# Redesigning an antibody Fv against the head-to-tail stopper

The target is the head-to-tail stopper: MSTIPGWLLRHTVTIEAYIGDSAYSPLYAAPVTARAFVEEKVRTVRNRDGEEVVSSTTVYLLPTQDCPPESRVTTHTGRTASVITSALHDGGGLPTPDHREVTLT

The starting Fv, with each chain numbered sequentially: VH: QVQLVQSGAEVKKPGSSVKVSCKASGGSDTDSAIHWVRQAPGQGLEYLGYIYTGLDIKNYNEKFKGRVTITADKSTSTAYMELSSLRSEDTAVYYCARILHDDEYYEESYWGQGTMVTVSS VL: DVVMTQSPLSLPVTLGQPASISCRSSQSVEFDDGENLLYWFQQRPGQSPRRLIYKVSYRESGVPDRFSGSGSGTDFTLKISRVEAEDVGVYYCMQPDYGRLTFGQGTKLEIK

Predicted structure:
Amino acid sequence: MSTIPGWLLRHTVTIEAYIGDSAYSPLYAAPVTARAFVEEKVRTVRNRDGEEVVSSTTVYLLPTQDCPPESRVTTHTGRTASVITSALHDGGGLPTPDHREVTLT
Amino acid sequence: QVQLVQSGAEVKKPGSSVKVSCKASGGSDTDSAIHWVRQAPGQGLEYLGYIYTGLDIKNYNEKFKGRVTITADKSTSTAYMELSSLRSEDTAVYYCARILHDDEYYEESYWGQGTMVTVSS
Amino acid sequence: DVVMTQSPLSLPVTLGQPASISCRSSQSVEFDDGENLLYWFQQRPGQSPRRLIYKVSYRESGVPDRFSGSGSGTDFTLKISRVEAEDVGVYYCMQPDYGRLTFGQGTKLEIK
Repeated sequence: MSTIPGWLLRHTVTIEAYIGDSAYSPLYAAPVTARAFVEEKVRTVRNRDGEEVVSSTTVYLLPTQDCPPESRVTTHTGRTASVITSALHDGGGLPTPDHREVTLT
Repeated sequence: QVQLVQSGAEVKKPGSSVKVSCKASGGSDTDSAIHWVRQAPGQGLEYLGYIYTGLDIKNYNEKFKGRVTITADKSTSTAYMELSSLRSEDTAVYYCARILHDDEYYEESYWGQGTMVTVSS
Repeated sequence: DVVMTQSPLSLPVTLGQPASISCRSSQSVEFDDGENLLYWFQQRPGQSPRRLIYKVSYRESGVPDRFSGSGSGTDFTLKISRVEAEDVGVYYCMQPDYGRLTFGQGTKLEIK
């Protein structure tokens, strides 16, 4: 089983995982740091409501890193953005390396 | 043992394109990066870009922005580098290589034999 | 872009004597996790380059222990304790910053 290579995960990001909402604001878990590959890449993705939205950044993470939609991610440049999509690519028999792919606003 | 075998030398006219192939043989790891580097006669090494085949992640040296395209065909274990709008200063030996160390999976590096591309009017 | 500057560019050395090659980067090559990712390559006449040293100081398999690398941050050194005839060639430092690899200009080592 292969995992995304360490030389690719050369950035450190801060992740505040989304855990729900309060009356007026989202609730987040305590911040954790994670190794990542951050790619500044404009792309169109579909959010939870099925709407097409523009993402400016894709973050590649270890498959074990929790980062659900609506989470807050601060990249290595200090920019904080919200997670639009979070896809786990974990399947032992697949030809791709195991990873989590996250798109940010 | 992995070998990187490149396509043969090419002579091209200015304004045309060249596509160099780089085949991995001898049972390489999946999910590897193939880097492209060139060397003009009597000159140093100049980086072109890479493809990480596991995720189809590509990155190009900005000097070549818009002129270089790097692709791979995992079914044949072959990477390709295409350079368009050729100029005489693009005359060089073009190498494919596995350059970077992977802490978890890959310790050895391998360079192809080089492909001479000559651009002349 | 990270500019890698080597010194000297030409290095004539008497057989059996030490040689030292300096590499300076325009920005730190320290990764976000504190690891310095600095590589040295050797290109013998008429051959493809080969990786000599990875991660500042780790020798590639088959590289003699007379080669050593050191440094951190922006200043790095490749040393050959006793130069042999087979060491003739051009030496390049390289940094891999996020796939924007840049090489030094090369140092041509010759036996005088």

All structures and binding effects here are computed predictions, not measurements.

## Variant 1: heavy-chain L55H

The change is heavy-chain L55H, and the predicted verdict is destabilizing for binding. In the starting design, this CDR-H2 leucine rests against target I4, Y60, P97 and H99. With histidine, the complex cannot be placed reliably, so its contacts are unknown. A polar ring may suit this largely nonpolar patch poorly. The starting design remains the baseline.

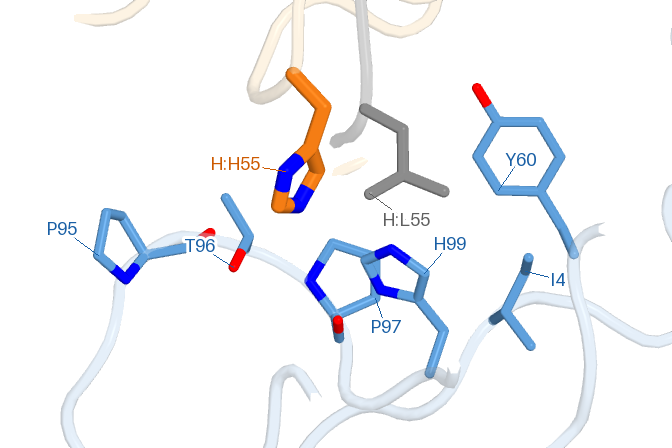
Heavy-chain L55H overlaid on the earlier pose near target I4, Y60, P97 and H99, with the old side chain gray, the new one orange and target residues blue. The close-ups each come from a single predicted structure, whose polar contacts are dashed; the text follows the consensus of the predictions, so the two can differ.

## Variant 2: heavy-chain L55D

Following heavy-chain L55D, the binder is expected to bind less tightly. Again no dependable pose emerges. Aspartate is shorter than leucine and costly to pull out of water, which plausibly makes it a poor partner for target I4 and P97. Leucine stays.

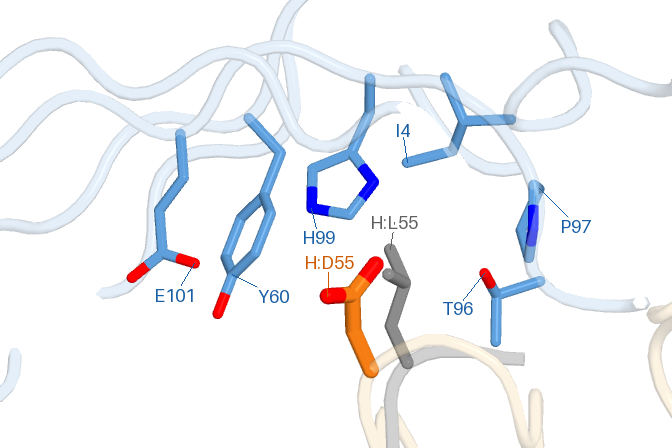
Heavy-chain L55D beside target I4, Y60, P97, H99 and E101.

## Variant 3: light-chain P96N

Light-chain P96N is evaluated next, and the result is a tighter predicted binder than the baseline. The CDR-L3 proline has no lasting contact with the target, and asparagine only grazes target W7. Elsewhere, heavy-chain D102 gains a hydrogen bond to that tryptophan, and light-chain F31 settles against target G6. The benefit may be indirect, with the loss of a rigid proline letting nearby loops adjust. This becomes the baseline.

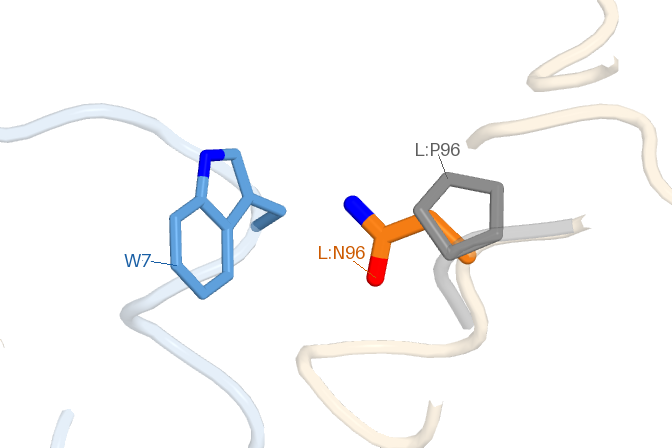
Light-chain P96N near target W7, with the old binder overlaid on the new pose.

## Variant 4: heavy-chain D31N

With heavy-chain D31N, the modelled hold on the target is essentially unchanged. The CDR-H1 aspartate only brushes target P95 and P97, whereas asparagine hydrogen-bonds to the target's P95 backbone and lies against its T96 and P97. Heavy-chain L55 meanwhile loses target Y60. The new bond may do little more than replace one with water, and the change is not kept.

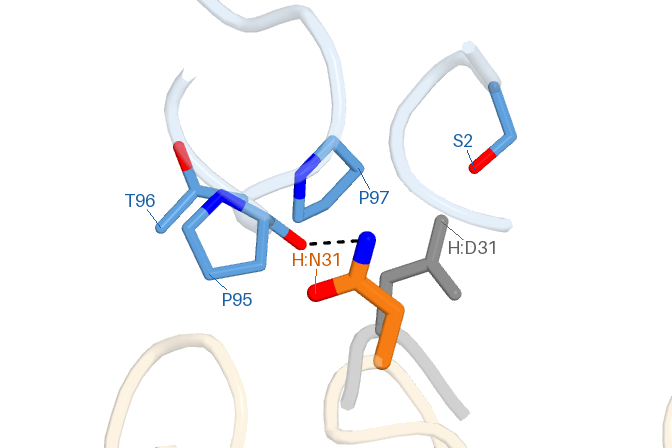
Heavy-chain D31N with target S2, P95, T96 and P97.

## Variant 5: heavy-chain D102W

Once heavy-chain D102W is made, the binder is predicted to grip more loosely than the baseline. The CDR-H3 aspartate touches and hydrogen-bonds to target W7, while the new tryptophan lies against target S2, P5 and P97 instead. Heavy-chain Y52 loses target P5, and heavy-chain L55 loses target I4. The bulky ring appears to make its contacts at its neighbours' expense, so aspartate stays.

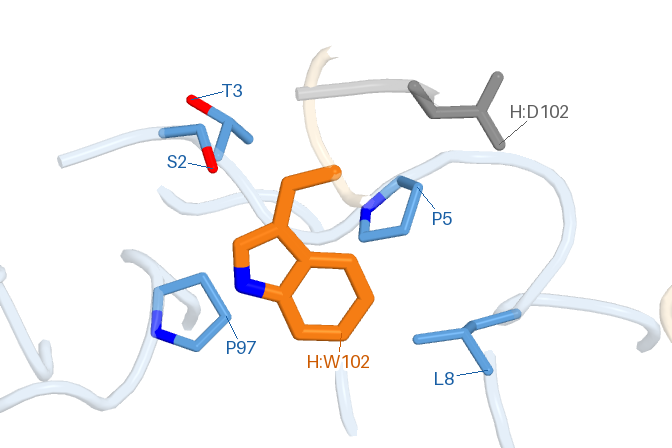
Heavy-chain D102W near target S2, P5 and P97, with the old binder overlaid on the new pose.

## Variant 6: heavy-chain I57L

For heavy-chain I57L, the computed verdict is strongly stabilizing for binding. Isoleucine at this CDR-H2 position contacts target L8 and F37. Leucine keeps both and adds target Y60, although heavy-chain L55 gives up that tyrosine and heavy-chain D102 loses its packing and hydrogen bond with target W7.

The two side chains are equal in size, so shape is the likely cause: branching farther from the backbone may fit the aromatic patch better. The change is carried forward.

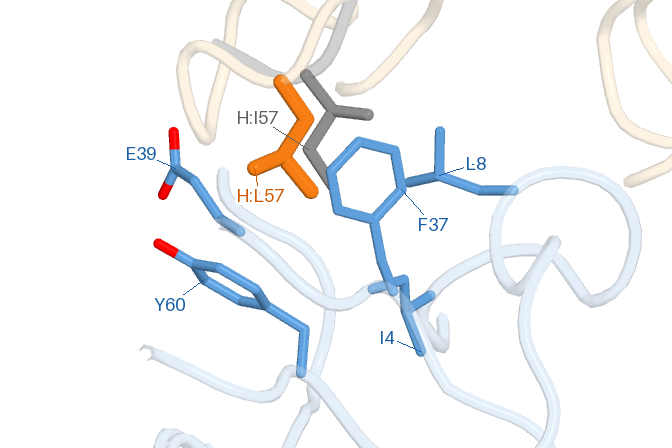
Heavy-chain I57L with target L8, F37 and Y60.

## Variant 7: heavy-chain L55D

Following heavy-chain L55D on this newer baseline, the binder is predicted to bind far less tightly. Leucine covers target I4, T96, P97 and H99. Aspartate touches target Y60 and H99 and hydrogen-bonds to the latter, but sits near the negative target E101.

The pose shifts, bringing heavy-chain D31 near target D98, another like charge. Heavy-chain Y52 and L57 lose target P97 and L8, respectively. Repulsion and lost nonpolar packing probably outweigh new contacts with target G91 and W7. The baseline stands.

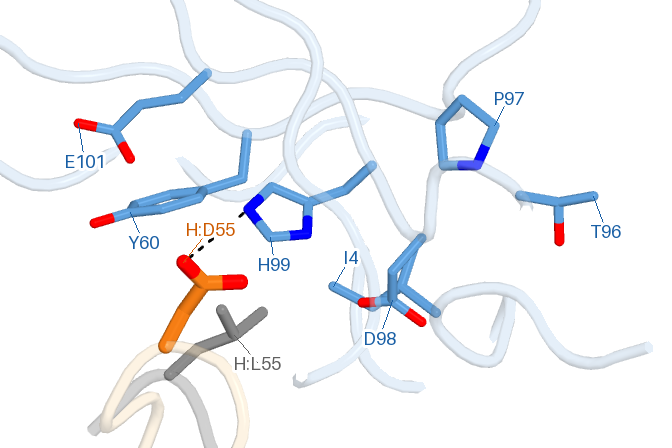
Heavy-chain L55D among target I4, Y60, P97, H99 and E101.

## Variant 8: heavy-chain D31N

Heavy-chain D31N is evaluated again, and the modelled binder is about as tight as the baseline. Aspartate now lies along target P95, T96 and P97, bonding to the target's T96 backbone. Asparagine bonds instead to target S2 and the target's P95 backbone, while heavy-chain E104 gains a bond to the backbone of target T3. These polar arrangements seem interchangeable, and aspartate remains.

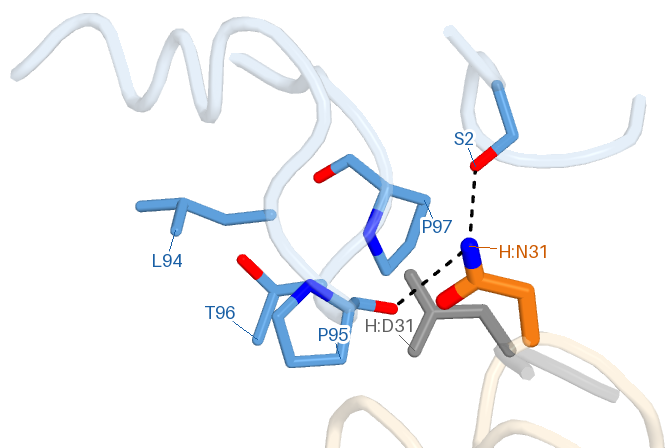
Heavy-chain D31N alongside target S2, P95, T96 and P97.

## Variant 9: heavy-chain Y52R and light-chain G99D

With heavy-chain Y52R and light-chain G99D, the predicted hold loosens sharply. In the baseline, the CDR-H2 tyrosine sits against target P5, L8 and P97, and the CDR-L3 glycine skims target W7. The variant yields no trustworthy pose. Both changes put charge beside nonpolar residues, so either could be responsible, and neither is kept.

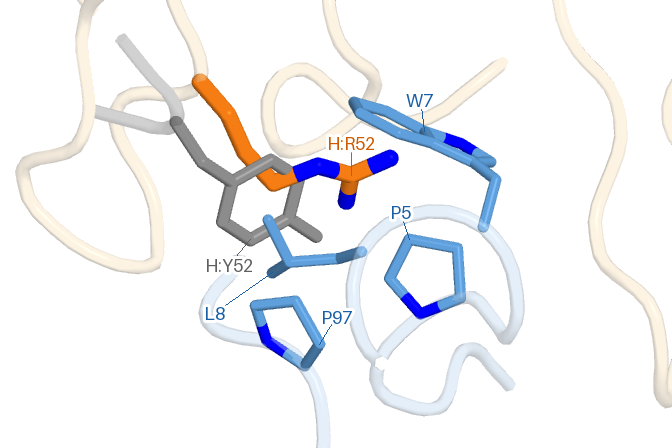
Heavy-chain Y52R with target P5, W7, L8 and P97.

## Variant 10: heavy-chain L55Q

Once heavy-chain L55Q is made, the expected grip is looser than the baseline's. Glutamine touches target Y60 and H99 but gives up leucine's contacts with target I4, T96 and P97. Heavy-chain Y52 trades target P97 for I4, and heavy-chain D31 nears the like-charged target D98. Since a neutral amide also falls short, the position seems to need nonpolar surface. Leucine is retained.

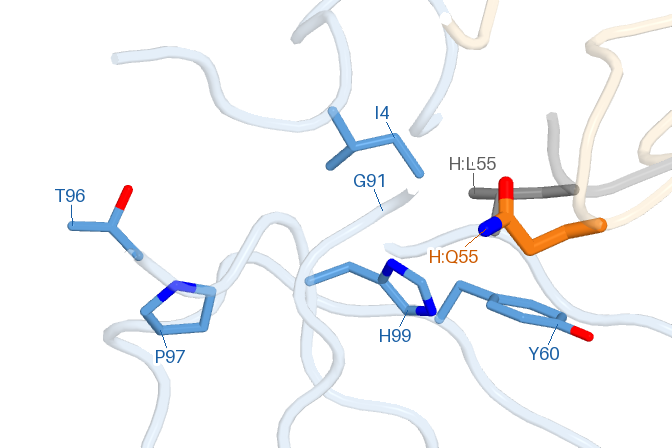
Heavy-chain L55Q amid target I4, Y60, T96, P97 and H99.

## Variant 11: light-chain Y98D

The change is light-chain Y98D, and the predicted verdict is strongly destabilizing for binding. This CDR-L3 tyrosine spreads across target W7, L9, R10 and R35, whereas aspartate scarcely reaches target R10 and H11. Light-chain F31 picks up target R35. An acid might look attractive near arginines, but it forms no salt bridge, and losing the broad ring probably explains the drop. Tyrosine stays.

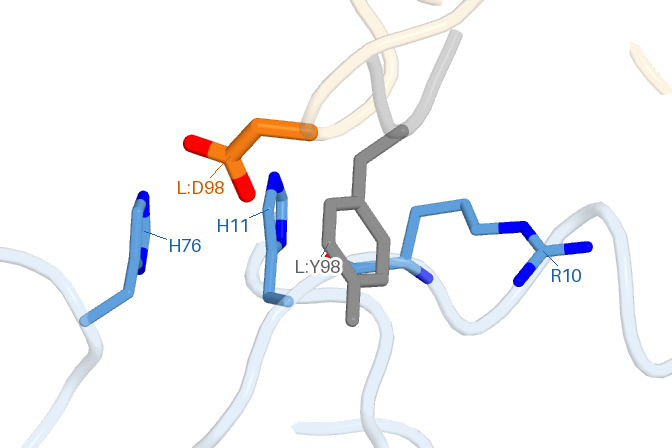
Light-chain Y98D near target R10, H11 and H76, with the old binder overlaid on the new pose.

## Variant 12: heavy-chain A33Y and K58Y

Following heavy-chain A33Y and K58Y, the binder is expected to bind less tightly. The CDR-H1 alanine touches target W7. Tyrosine there keeps that contact, reaches target L8 and bonds to its backbone, but heavy-chain Y50 loses target W7. In CDR-H2, lysine and tyrosine alike only graze target F37. Crowding around the tryptophan is plausible, though the two effects cannot be separated. Both changes are dropped.

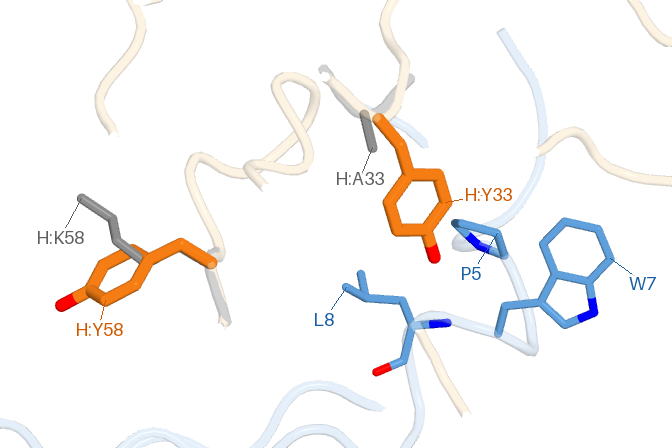
Heavy-chain A33Y and K58Y with target P5, W7 and L8.

## Variant 13: heavy-chain Y52I and L55M

Heavy-chain Y52I and L55M are evaluated together, and the result is a far looser predicted binder. Isoleucine keeps tyrosine's contact with target P5 but exchanges target L8 and P97 for W7. Methionine covers much the same patch as leucine, with target Y60 replacing T96.

The pose moves: heavy-chain Y50 and L57 also lose target L8, and light-chain F31 swaps target G6 for R10. New salt bridges from heavy-chain D103 to target R10 and R35 apparently cannot repay the lost packing. Neither change can be blamed alone, and the baseline holds.

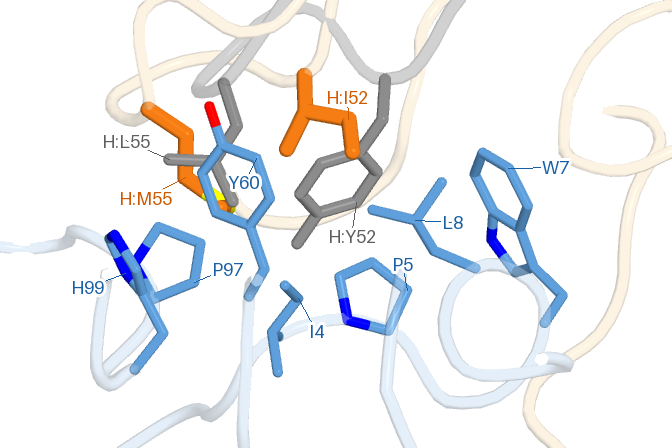
Heavy-chain Y52I and L55M with target I4, P5, W7, L8, Y60 and P97.

## Variant 14: heavy-chain G54A and light-chain R100D

With heavy-chain G54A and light-chain R100D, the computed hold tightens. The CDR-L3 arginine sits near target R10, positive against positive, and aspartate turns that pairing into a salt bridge. In CDR-H2, glycine brushes target T96, and alanine extends this faint contact to target P95 and P97. Light-chain Y98 gains a backbone hydrogen bond to target R10, and heavy-chain E104 meets target S2.

Relief of repulsion is a reasonable explanation, but the alanine may contribute too. Both changes enter the baseline.

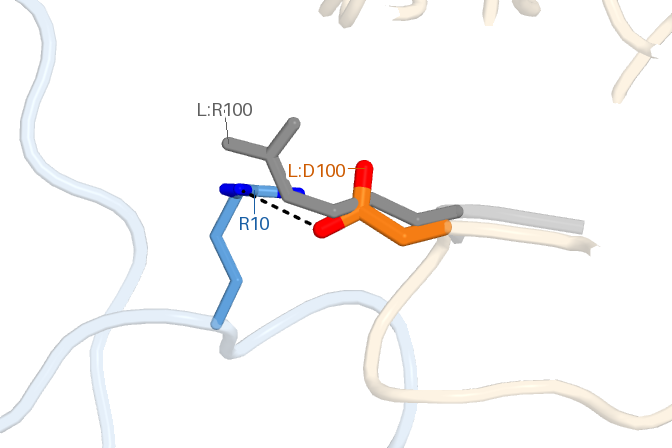
Light-chain R100D beside target R10.

## Variant 15: heavy-chain L57R

Once heavy-chain L57R is made, the binder is predicted to grip far more loosely. Of leucine's partners, target L8, F37 and Y60, arginine retains only the phenylalanine. Heavy-chain L55, N59 and E104 also lose packing against target H99, R10 and S2, respectively, although light-chain D32 gains a salt bridge to target R35. A long, charged side chain likely disrupts this hydrophobic patch. Leucine stays.

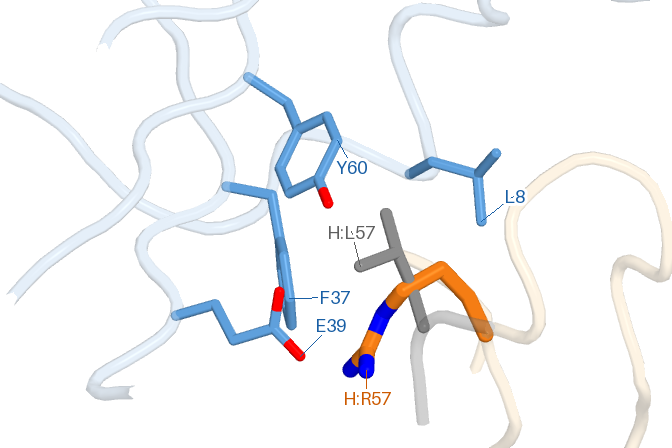
Heavy-chain L57R with target L8, F37, E39 and Y60.

## Variant 16: light-chain D100S

For light-chain D100S, the modelled verdict is neutral for binding. Serine makes no persistent contact, so the salt bridge to target R10 disappears, as does light-chain Y98's backbone bond to that residue. The bridge therefore seems dispensable. The gain in variant 14 may owe more to removing the arginine, or to heavy-chain G54A. Aspartate remains in the baseline.

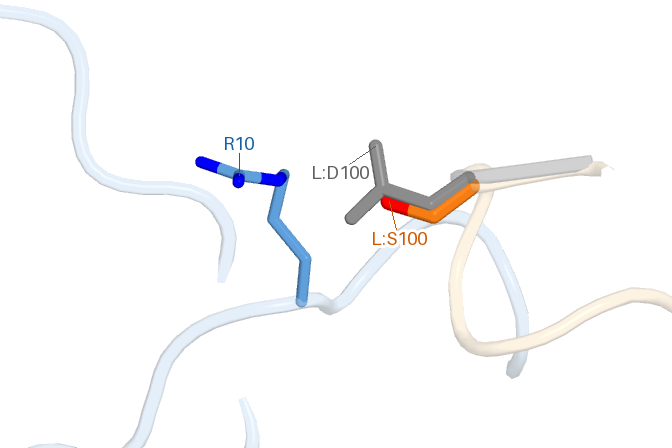
Light-chain D100S next to target R10.

## Variant 17: heavy-chain L55I and light-chain Y98L

Following heavy-chain L55I and light-chain Y98L, the binder is expected to bind much less tightly. The heavy-chain isoleucine keeps target I4 but loses target T96, P97 and H99. The light-chain leucine holds target W7 and R10, backbone bond included, but loses target L9 and R35. Heavy-chain A54 gains target P97, while heavy-chain E104 stops packing against target S2.

Both replacements are hydrophobic yet reach less of the target, suggesting that shape matters at one or both sites. Neither is kept.

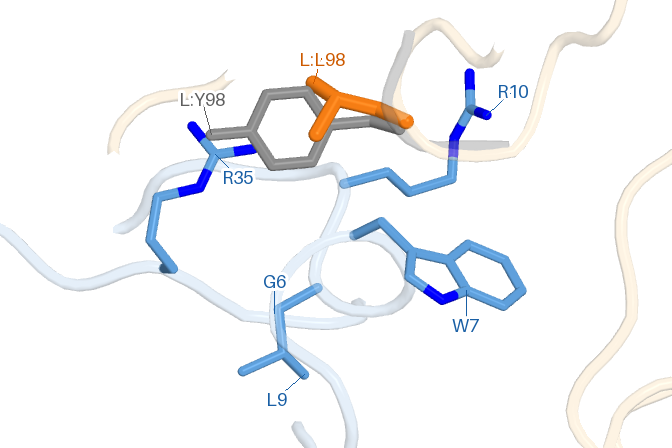
Light-chain Y98L with target W7, L9, R10 and R35.

## Variant 18: heavy-chain T30Y

Heavy-chain T30Y is evaluated, and the resulting binder is predicted to be about as tight as the baseline. The CDR-H1 threonine makes only glancing contact with target M1, and tyrosine finds no stable partner. Extra bulk at this edge seems to offer nothing, so threonine stays.

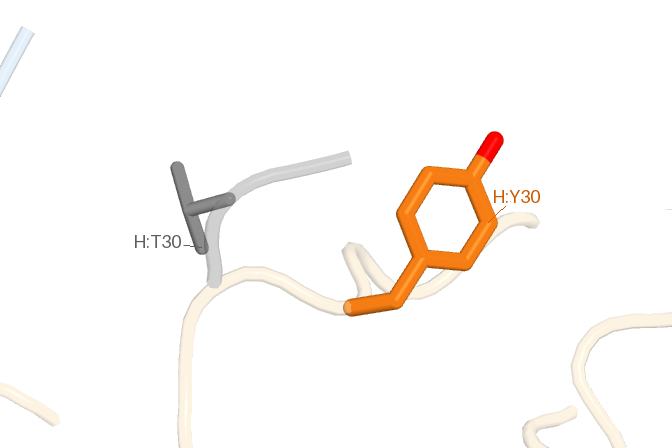
Heavy-chain T30Y, with the old binder overlaid on the new pose and no target residue near enough to draw.

## The resulting design and what the target favors

The best design is variant 14, which carries heavy-chain G54A and I57L with light-chain P96N and R100D. It is predicted to bind far better than the start, and its interface is modelled with confidence.

Its sequence: VH: QVQLVQSGAEVKKPGSSVKVSCKASGGSDTDSAIHWVRQAPGQGLEYLGYIYTALDLKNYNEKFKGRVTITADKSTSTAYMELSSLRSEDTAVYYCARILHDDEYYEESYWGQGTMVTVSS VL: DVVMTQSPLSLPVTLGQPASISCRSSQSVEFDDGENLLYWFQQRPGQSPRRLIYKVSYRESGVPDRFSGSGSGTDFTLKISRVEAEDVGVYYCMQNDYGDLTFGQGTKLEIK

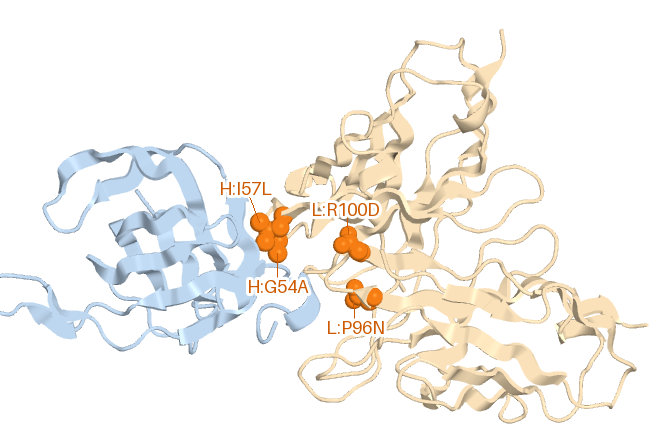
The whole final complex, with the target pale blue, the binder pale orange and side chains that differ from the start as orange spheres.

The predictions favor a closely fitted nonpolar surface on CDR-H2. Leucine is preferred at heavy-chain 55, against target I4, T96, P97 and H99, and at heavy-chain 57, against target L8, F37 and Y60. Heavy-chain Y52 spans target P5, L8 and P97 and appears worth keeping, though it is only ever changed alongside another residue.

Target W7 is surrounded by heavy-chain A33, Y50 and L100 and light-chain F31 and Y98. Here the predictions favor the broad aromatic ring at light-chain 98, asparagine over proline at light-chain 96 and, more tentatively, a small residue at heavy-chain 33. Facing target R10, aspartate and serine serve about equally at light-chain 100, where a positive charge is probably best avoided. Heavy-chain 30 and 31 tolerate the changes tried without benefit.

The predictions disfavor polar or charged side chains in the hydrophobic patches, and bulk that displaces neighbouring contacts. Against this target, they reward well-shaped packing more consistently than added hydrogen bonds or salt bridges.